The starting design is a nanobody modelled against the RNA-binding domain-containing protein P2 of ribosome-associated protein quality control, from Heliobacteriaceae. Nothing here is measured: structures and outcomes alike are computed.

Target: MVSFLIEMTKGRGKFLEHVAEDMREPLGRLIDQAELCQRSGKVQYSNFLEPFLFEKASQLLQGYSALYFYLDGGYEEAERKRFILYPYEYDKADNNLQWLKGELAKGHGKVKHRDYLGSLLGIGIGREKIGDLKITEKGCAVVVDATLAPYIESHWREVNKYGIEVSAISVGEIPPFLEEGKIRSITVSSLRTDAIIAAVWSLSRSKAAELVQKGLLRVNGRETSRIDFVIEDQDLLSLRGYGRARVQEITGTTKKGRISLKIWQPVEL

Starting nanobody: QVQLVESGGGLVQAEGSLRLSCLVSGDSFDYNQMGWYRQAPGKQREFVARIVGDGPANYADSVRGRFTISKDNSKKTLYLQMGSLQPEDTAVYYCRLLAPGSYWGQGTQVTVSS

Predicted structure:
């Protein structure tokens, strides 16, 4: 759109004044990468982004007339994804993603997602370079920027004092993920965060509100402290200390005027 | 596996209208760019229109003001509303999804008679 392009040419700072504070740095970096892609003619790879950024980022990138892009997180149901930006219309660019498999000889039943992620961060890899990390029977599988894969293979040697063997694998070699889930039906009085959180984790409305206000809830990866924020279909919920859930489907309204939903939650691991 | 299936082409008189549809299978529909392209006999395939989400659309100059691209996310369908059709709009029209696979449909014929 011409007006959108005019805003982009008026300067990075003026565009960013109109977006939420927590979007400004990631979108600013994306603007810089889009302009570099056009100026240099070379493919650019964004950091892995959380889902709350995808819509606004896609709309922003669409404003560049000779810029092409796609989102990729390494598999169909990926939560964290990167943008691949490229300057040519008819061919696509490679995604520059690498799956790594990490296996423990022992202790894998006691090692949790946060432990794997923490140890990976501990060897100096930024979270923004790491896609989804999934628990497997013998350890984990993780998507990373491919340029970092050799460093990770060489330096990621232990998790919680257990040895980990790291290897690069192809998509066809990805082991099954252990995060199995169960879909259950709930009803709520409204789609507000406090109502949804209370129903999902069997809390009082006041306790749910307290946890949300303390900043323990993330919606699509974004910290959310408003108790009246409206939850939408397909939203990913993470409540520290309680777990994760996805709004699988908002199925309708009951005869009593309550809202019916299907919620996906992981089963105990 | 992503598949794109175009429909809605046909024969129409000059100054007439047609609406093309592109049904998309797969999960990459919402945040990736989609577009319409066309190829007249003996010519190279050319850009017509492109959109992402409910954001701004881009149009080729030759169709701006006459064609409208849109999406219906619930139906996984991309549309091209074509108005004020002229004989030079005669072509095979292709749907495209810019996703990890870079997918094209098989095309639908539009023929505009005088």
């Amino acid at each position: 759109m011409v007006s959108f392009l005019i805003e982009m040419t008026k300067g990075r700072g003026k565009f960013l004044e109109h977006v939420a504070e927590d979007m400004r740095e990631p979108l600013g970096r994306l603007i810089d990468q889009a302009e570099l892609c056009q100026r240099s003619g070379k493919v650019q790879y964004s950091n892995f982004l959380e889902p709350f950024l995808f819509e606004k980022a896609s709309q922003l990138l669409q404003g560049y007339s000779a810029l092409y892009f796609y989102l990729d997180g390494g598999y169909e149901e990926a939560e964290r994804k990167r943008f691949i930006l490229y300057p040519y219309e008819y061919d696509k660019a490679d995604n520059n993603l690498q799956w790594l498999k990490g296996e423990l000889a022992k202790g894998h039943g006691k090692v949790k997602h946060r432990d794997y992620l923490g140890s990976l961060l501990g060897i100096g890899i930024g979270r923004e370079k790491i896609g989804d990390l999934k628990i497997t029977e013998k350890g984990c599988a993780v998507v990373v920027d491919a340029t970092l894969a050799p460093y990770i293979e060489s330096h990621w040697r232990e998790v919680n004092k257990y040895g980990i063997e790291v290897s690069a694998i192809s998509v066809g070699e990805i082991p099954p993920f252990l995060e199995e889930g169960k879909i259950r039906s709930i009803t709520v009085s409204s789609l507000r965060t406090d109502a949804i959180i209370a129903a999902v984790w069997s809390l009082s409305r006041s306790k749910a509100a307290e946890l949300v206000q303390k900043g323990l809830l993330r919606v699509n990866g974004r910290e959310t402290s408003r108790i009246d924020f409206v939850i939408e279909d397909q939203d990913l919920l993470s409540l520290r200390g309680y777990g994760r859930a996805r709004v699988q489907e908002i199925t309708g309204t009951t005869k009593k005027g309550r809202i019916s939903l299907k919620i996906w939650q992981p089963v105990e691991l | 596996q992503v598949q794109l299936v175009e429909s809605g082409g046909g024969l129409v008189q000059a100054e007439g209208s047609l609406r093309l549809s592109c049904l998309v299978s797969g999960d990459s529909f919402d945040y990736n760019q989609m577009g319409w392209y066309r190829q007249a006999p003996g010519k190279q395939r050319e850009f017509v229109a492109r959109i992402v989400g409910d954001g701004p659309a881009n149009y080729a100059d030759s169709v701006r003001g006459r064609f409208t691209i849109s999406k219906d996310n619930s139906k996984k369908t991309l549309y091209l509303q074509m108005g004020s059709l002229q004989p030079e709009d005669t072509a095979v029209y292709y749907c495209r999804l810019l996703a990890p696979g870079s997918y094209w449909g098989q095309g639908t014929q539009v023929t505009v008679s005088s």

Numbering is sequential along each chain, not by an antibody scheme. The nanobody's CDR1 spans a target helix and the strand running from Tyr68 to Asp72. CDR2 meets that helix around Gln62, CDR3 lies over the strand, and the framework reaches the target's Glu89 and Tyr90. All mutations are in the nanobody, and the residues they contact belong to the target.

## Positions 32 and 100

Asn32 in CDR1 hydrogen-bonds to Leu71's backbone. Pro100 in CDR3 rests on Tyr70 and Asp72, its backbone bonding to Lys92. How does N32Y+P100F change predicted affinity?

It lowers it sharply, leaving no reliable pose. Two added rings may crowd the strand.

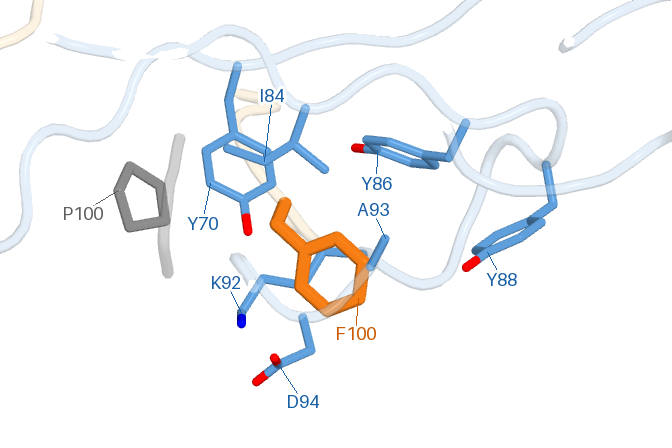
P100F on the earlier pose near Tyr70 and Lys92, with the old side chain gray, the new orange and target residues blue. These views use one predicted model apiece and draw its polar contacts as dashes; the discussion ignores those that don't recur across predictions.

## Phenylalanine and alanine

With those same contacts at stake, does N32F+P100A help, hurt or do nothing?

It hurts predicted binding badly, and placement is again uncertain. Both candidates remove Asn32's amide, making its hydrogen bond a suspect, though both also replace Pro100.

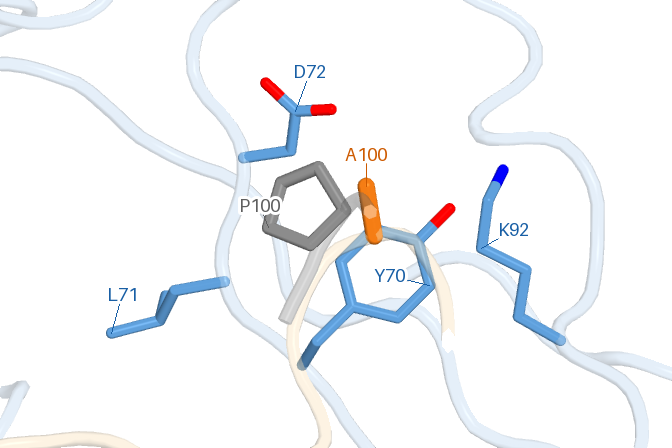
P100A on the earlier pose near Tyr70 and Asp72.

## Position 98

Leu98 in CDR3 lies against Tyr68. Would you class L98N as affinity-enhancing, affinity-reducing or neutral?

Enhancing, by prediction, and it becomes the working design. Asn98 only grazes Phe69, Tyr70 and Tyr86, and Ser102 leaves Lys92. These contacts don't explain the gain; perhaps a less bulky residue lets its neighbours settle.

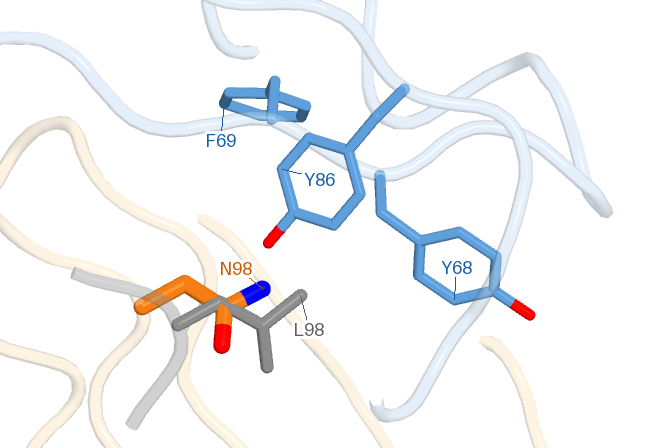
L98N beside Tyr68, Phe69 and Tyr86.

## Leucine at 100

Pro100 still touches Tyr70 and Asp72. Is P100L a tighter or looser binder than the working design?

Neither: predicted affinity is about the same, so Pro100 stays. Leucine keeps Tyr70 and exchanges Asp72 for Asp94 and Asn95, while Pro56 loses Leu5. The trade appears even.

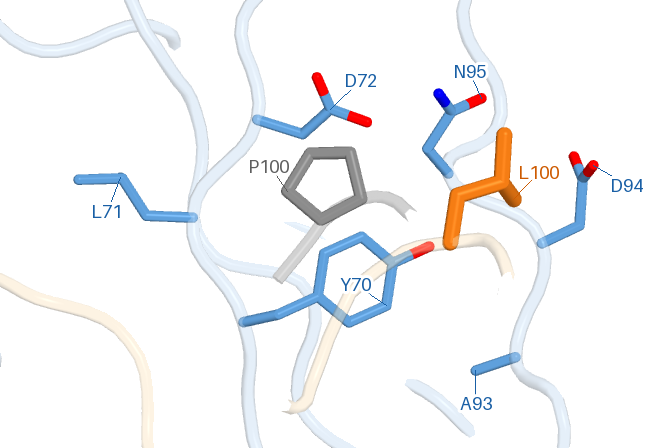
P100L beside Tyr70, Asp94 and Asn95.

## Arginines in CDR1

Gly26 brushes Glu76, while Asn32 sits against Tyr70 and bonds to Leu71. What does G26R+N32R do to affinity?

It probably lowers it greatly; no dependable pose emerges. Arginine could complement Glu76, but at 32 it may be too long to reproduce asparagine's bond. Their effects cannot be separated.

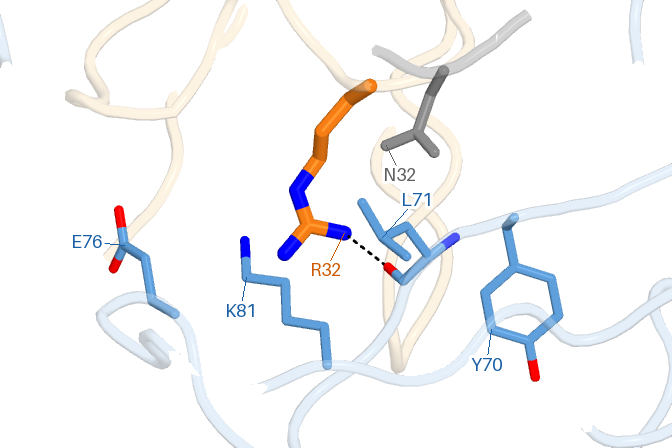
N32R near Tyr70 and Leu71.

## Positions 51 and 52

In CDR2, Ile51 skims Gln62, and Val52 contacts Ser58, Gln62 and Phe69. How would you rate I51T+V52I?

Neutral in the prediction, and it is not kept. Thr51 remains marginal, Ile52 trades Phe69 for Gln59, and Pro56 loses Leu5. The helix seems to accept either branched hydrophobic residue at 52.

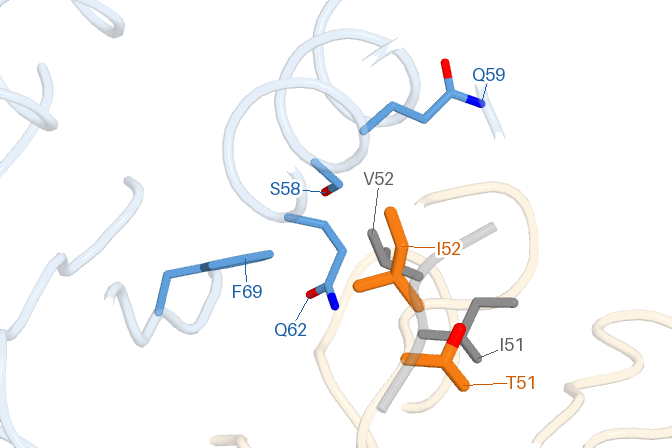
I51T+V52I beside Ser58, Gln59, Gln62 and Phe69.

## Across CDR2 and CDR3

Ile51 and Asn58 lightly touch Gln62, Asn58 also Ser65, and Asn98 grazes the strand. Does I51Q+N58L+N98I enhance affinity, reduce it or leave it alone?

It reduces predicted affinity. Gln51 stays peripheral, Leu58 meets Ser65 and Ile98 restores packing on Tyr68, but Pro56 loses packing on Leu5 and Gln62. Hydrophobic bulk at 98 may be unwelcome, as L98N suggested, though three mutations share the result.

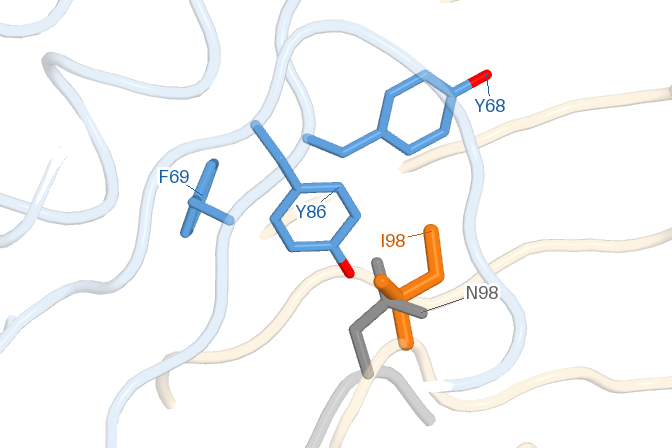
N98I beside Tyr68, Phe69 and Tyr86.

## Position 56

Pro56 in CDR2 nestles against Phe4, Leu5 and Gln62, its backbone bonding to Gln62. Does P56H bind more tightly or more loosely?

More loosely, the model says. Histidine retains only the packing on Gln62. Proline's compact, rigid ring probably holds the backbone in place for the hydrogen bond.

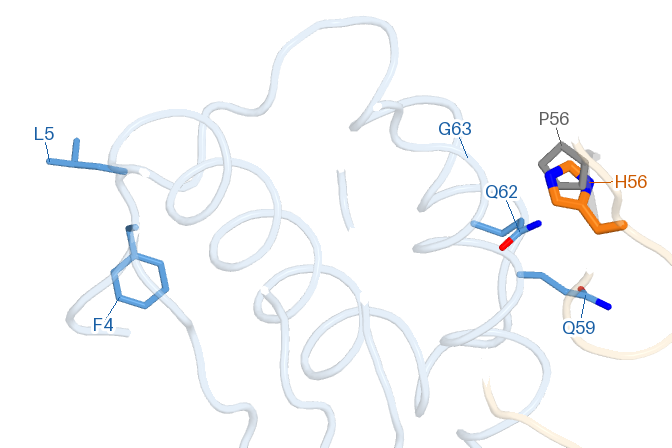
P56H near Phe4, Leu5 and Gln62.

## Positions 55 and 96

Gly55 in CDR2 just reaches Met1 and Gln59. Arg96 in CDR3 bonds to Glu89's backbone. How does G55R+R96S affect affinity?

It probably lowers it steeply, with no trustworthy pose. Serine is likely too short to reach Glu89, and arginine may strain a turn suited to glycine.

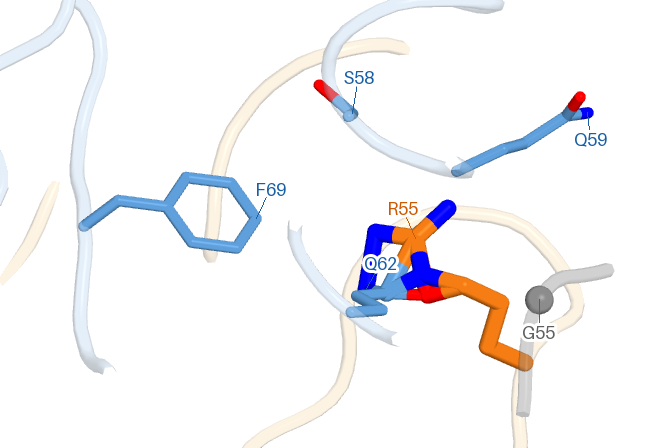
G55R near Ser58, Gln59 and Gln62.

## Positions 26, 31 and 96

Gly26 brushes Glu76, and Arg96 bonds to Glu89. Tyr31 in CDR1 lies on Phe54, Glu55 and Leu71, its backbone bonding to Ser58. Is G26P+Y31F+R96K helpful, harmful or neutral?

It helps predicted binding, and all three enter the working design. Pro26 makes no lasting contact, Phe31 keeps the packing without the Ser58 bond, and Lys96 still bonds to Glu89. Pro56 swaps Leu5 for Gln59, and framework Trp104 gains Tyr90. Phenylalanine may suit the partly hydrophobic patch and proline may stiffen CDR1, but no mutation can be credited alone.

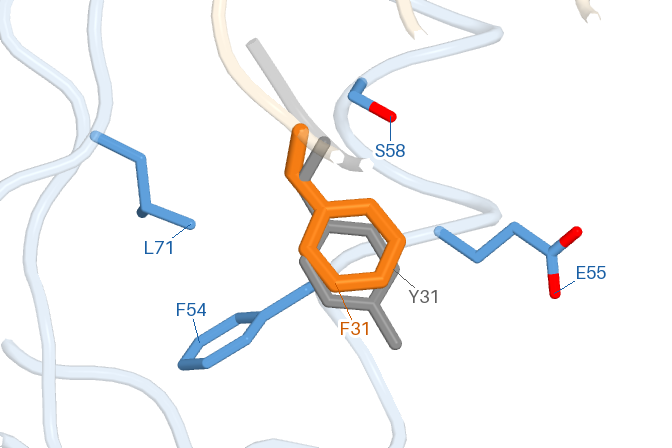
Y31F beside Phe54, Glu55, Ser58 and Leu71.

## Position 100 in a new setting

Pro100 continues to rest on Tyr70 and Asp72. How would you classify P100L now?

Strongly affinity-reducing in the model, with no convincing pose. The earlier contacts don't explain why a once neutral mutation now costs so much; its effect apparently depends on the surrounding sequence.

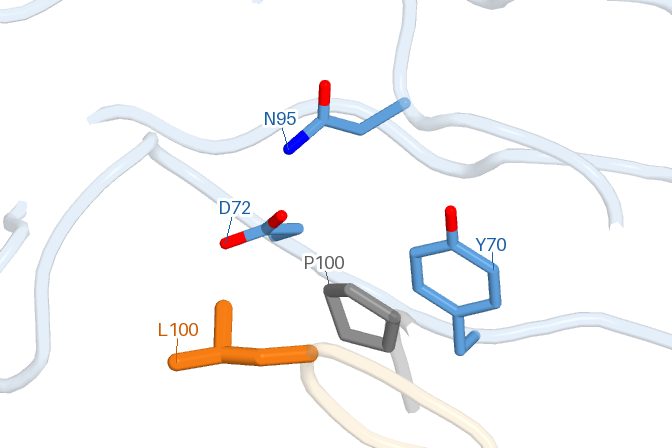
P100L on the earlier pose near Tyr70, Asp72 and Asn95.

## Positions 54 and 100

Asp54 in CDR2 sits near the likewise negative Glu55, and Pro100 keeps its usual partners. Against the working design, is D54S+P100L tighter or looser?

Tighter, by prediction, and both mutations carry forward. Ser54 grazes Gln59, and Leu100 meets Tyr70, Asp94 and Asn95. Ser28's backbone gains a bond to Lys81, while Arg50 loses its Gln62 bond and Pro56 leaves Gln59. Only D54S separates this candidate from the previous one, so relief of charge repulsion likely makes the difference.

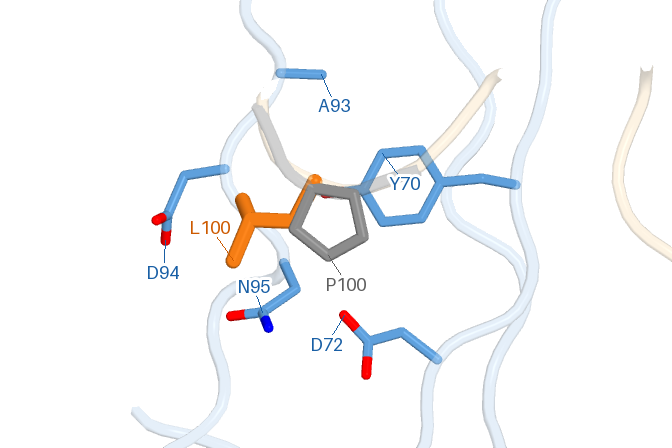
P100L beside Tyr70, Asp94 and Asn95.

## Positions 33 and 56

Gln33 in CDR1 bonds to Gln62 and the backbones of Leu67 and Phe69, lying against Tyr68 and Phe69. Pro56 packs against and bonds to Gln62. What happens to affinity with Q33H+P56T?

It probably falls a long way, and the pose becomes uncertain. Histidine is unlikely to reproduce glutamine's network, and replacing Pro56 has already proved costly once.

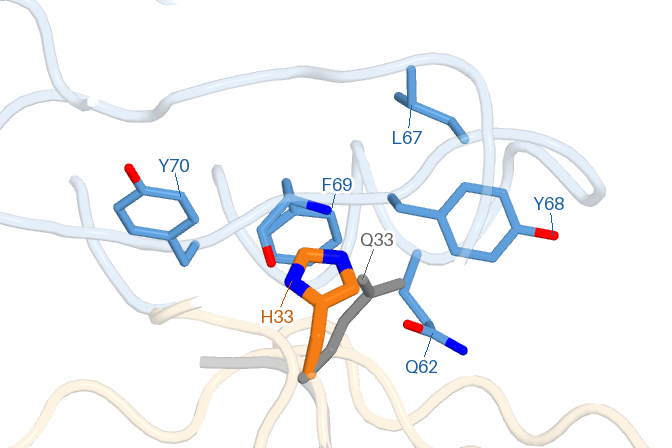
Q33H on the earlier pose near Gln62, Leu67 and Phe69.

## Along CDR1

Pro26 and Ser28 now touch Glu76, Ser28 bonds to Lys81, and Phe31 covers Phe54, Glu55 and Leu71. Does P26L+S28D+F31L help, hurt or neither?

It hurts predicted binding severely, yielding no credible pose. Asp28 may repel Glu76, and leucine may cover the patch less well than a ring.

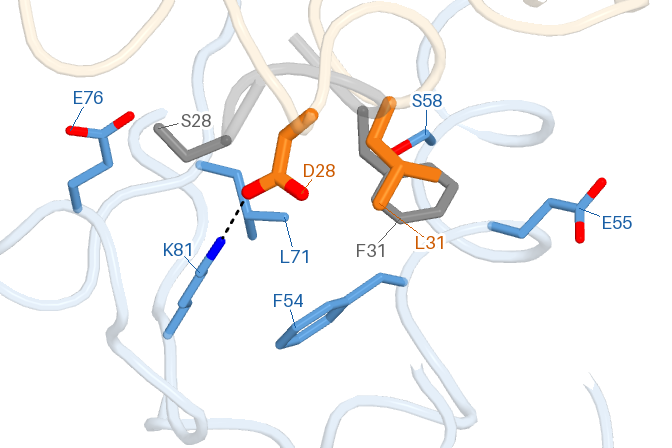
S28D+F31L near Phe54, Leu71, Glu76 and Lys81.

## Position 30

Asp30 in CDR1 has no persistent target contact. Is D30Y affinity-enhancing, affinity-reducing or neutral?

Neutral, as modelled, so Asp30 stays. Tyr30 also finds no steady partner. Ser28 loses Glu76 and Lys81, perhaps offset by Phe31 gaining Ser58, Arg50 regaining its Gln62 bond and Pro56 regaining Gln59.

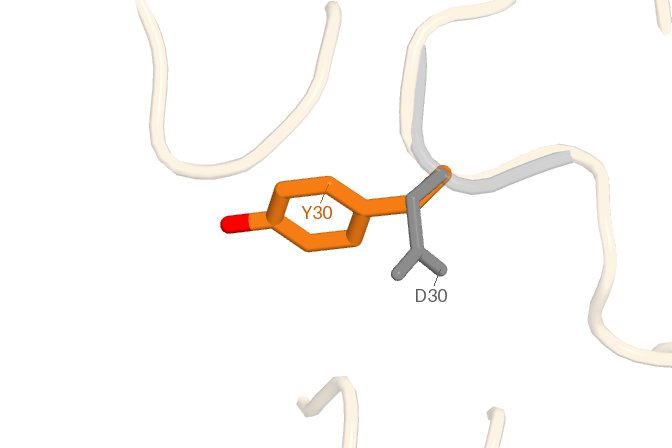
D30Y, with no target residue close enough to draw.

## What the target wants

The best design carries G26P+Y31F+D54S+R96K+L98N+P100L. It is predicted to bind far better than the start, with a confidently modelled interface.

Final nanobody: QVQLVESGGGLVQAEGSLRLSCLVSPDSFDFNQMGWYRQAPGKQREFVARIVGSGPANYADSVRGRFTISKDNSKKTLYLQMGSLQPEDTAVYYCKLNALGSYWGQGTQVTVSS

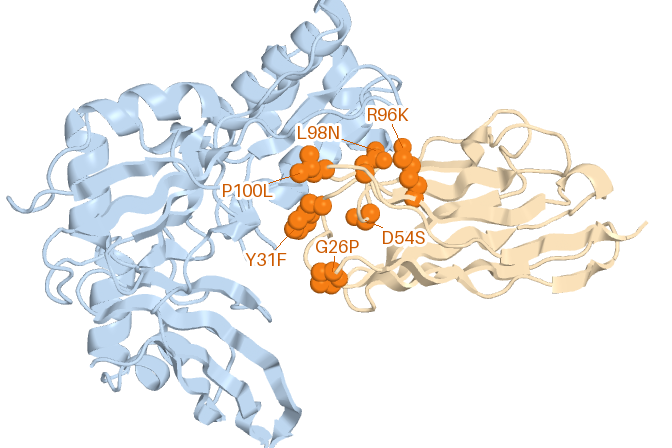
The final complex, target pale blue and binder pale orange, with side chains changed from the start as orange spheres.

The predictions favor amides at binder positions 32 and 33 to bond with the target's backbone, and an aromatic ring at 31 over Phe54 and Leu71. Against the helix they favor valine or isoleucine at 52, uncharged serine at 54 and proline at 56. CDR3 does best with a long basic residue at 96 reaching Glu89 and asparagine at 98; leucine at 100 depends on context. The binder's Tyr37, Arg50 and Trp104 complete the interface around the target's Glu89 and Tyr90.

They disfavor an acid near the target's Glu55 and histidine at binder position 56. On weaker evidence from combined mutations, they also disfavor bulk at 32 or 55, a short side chain at 96 and an acid near the target's Glu76.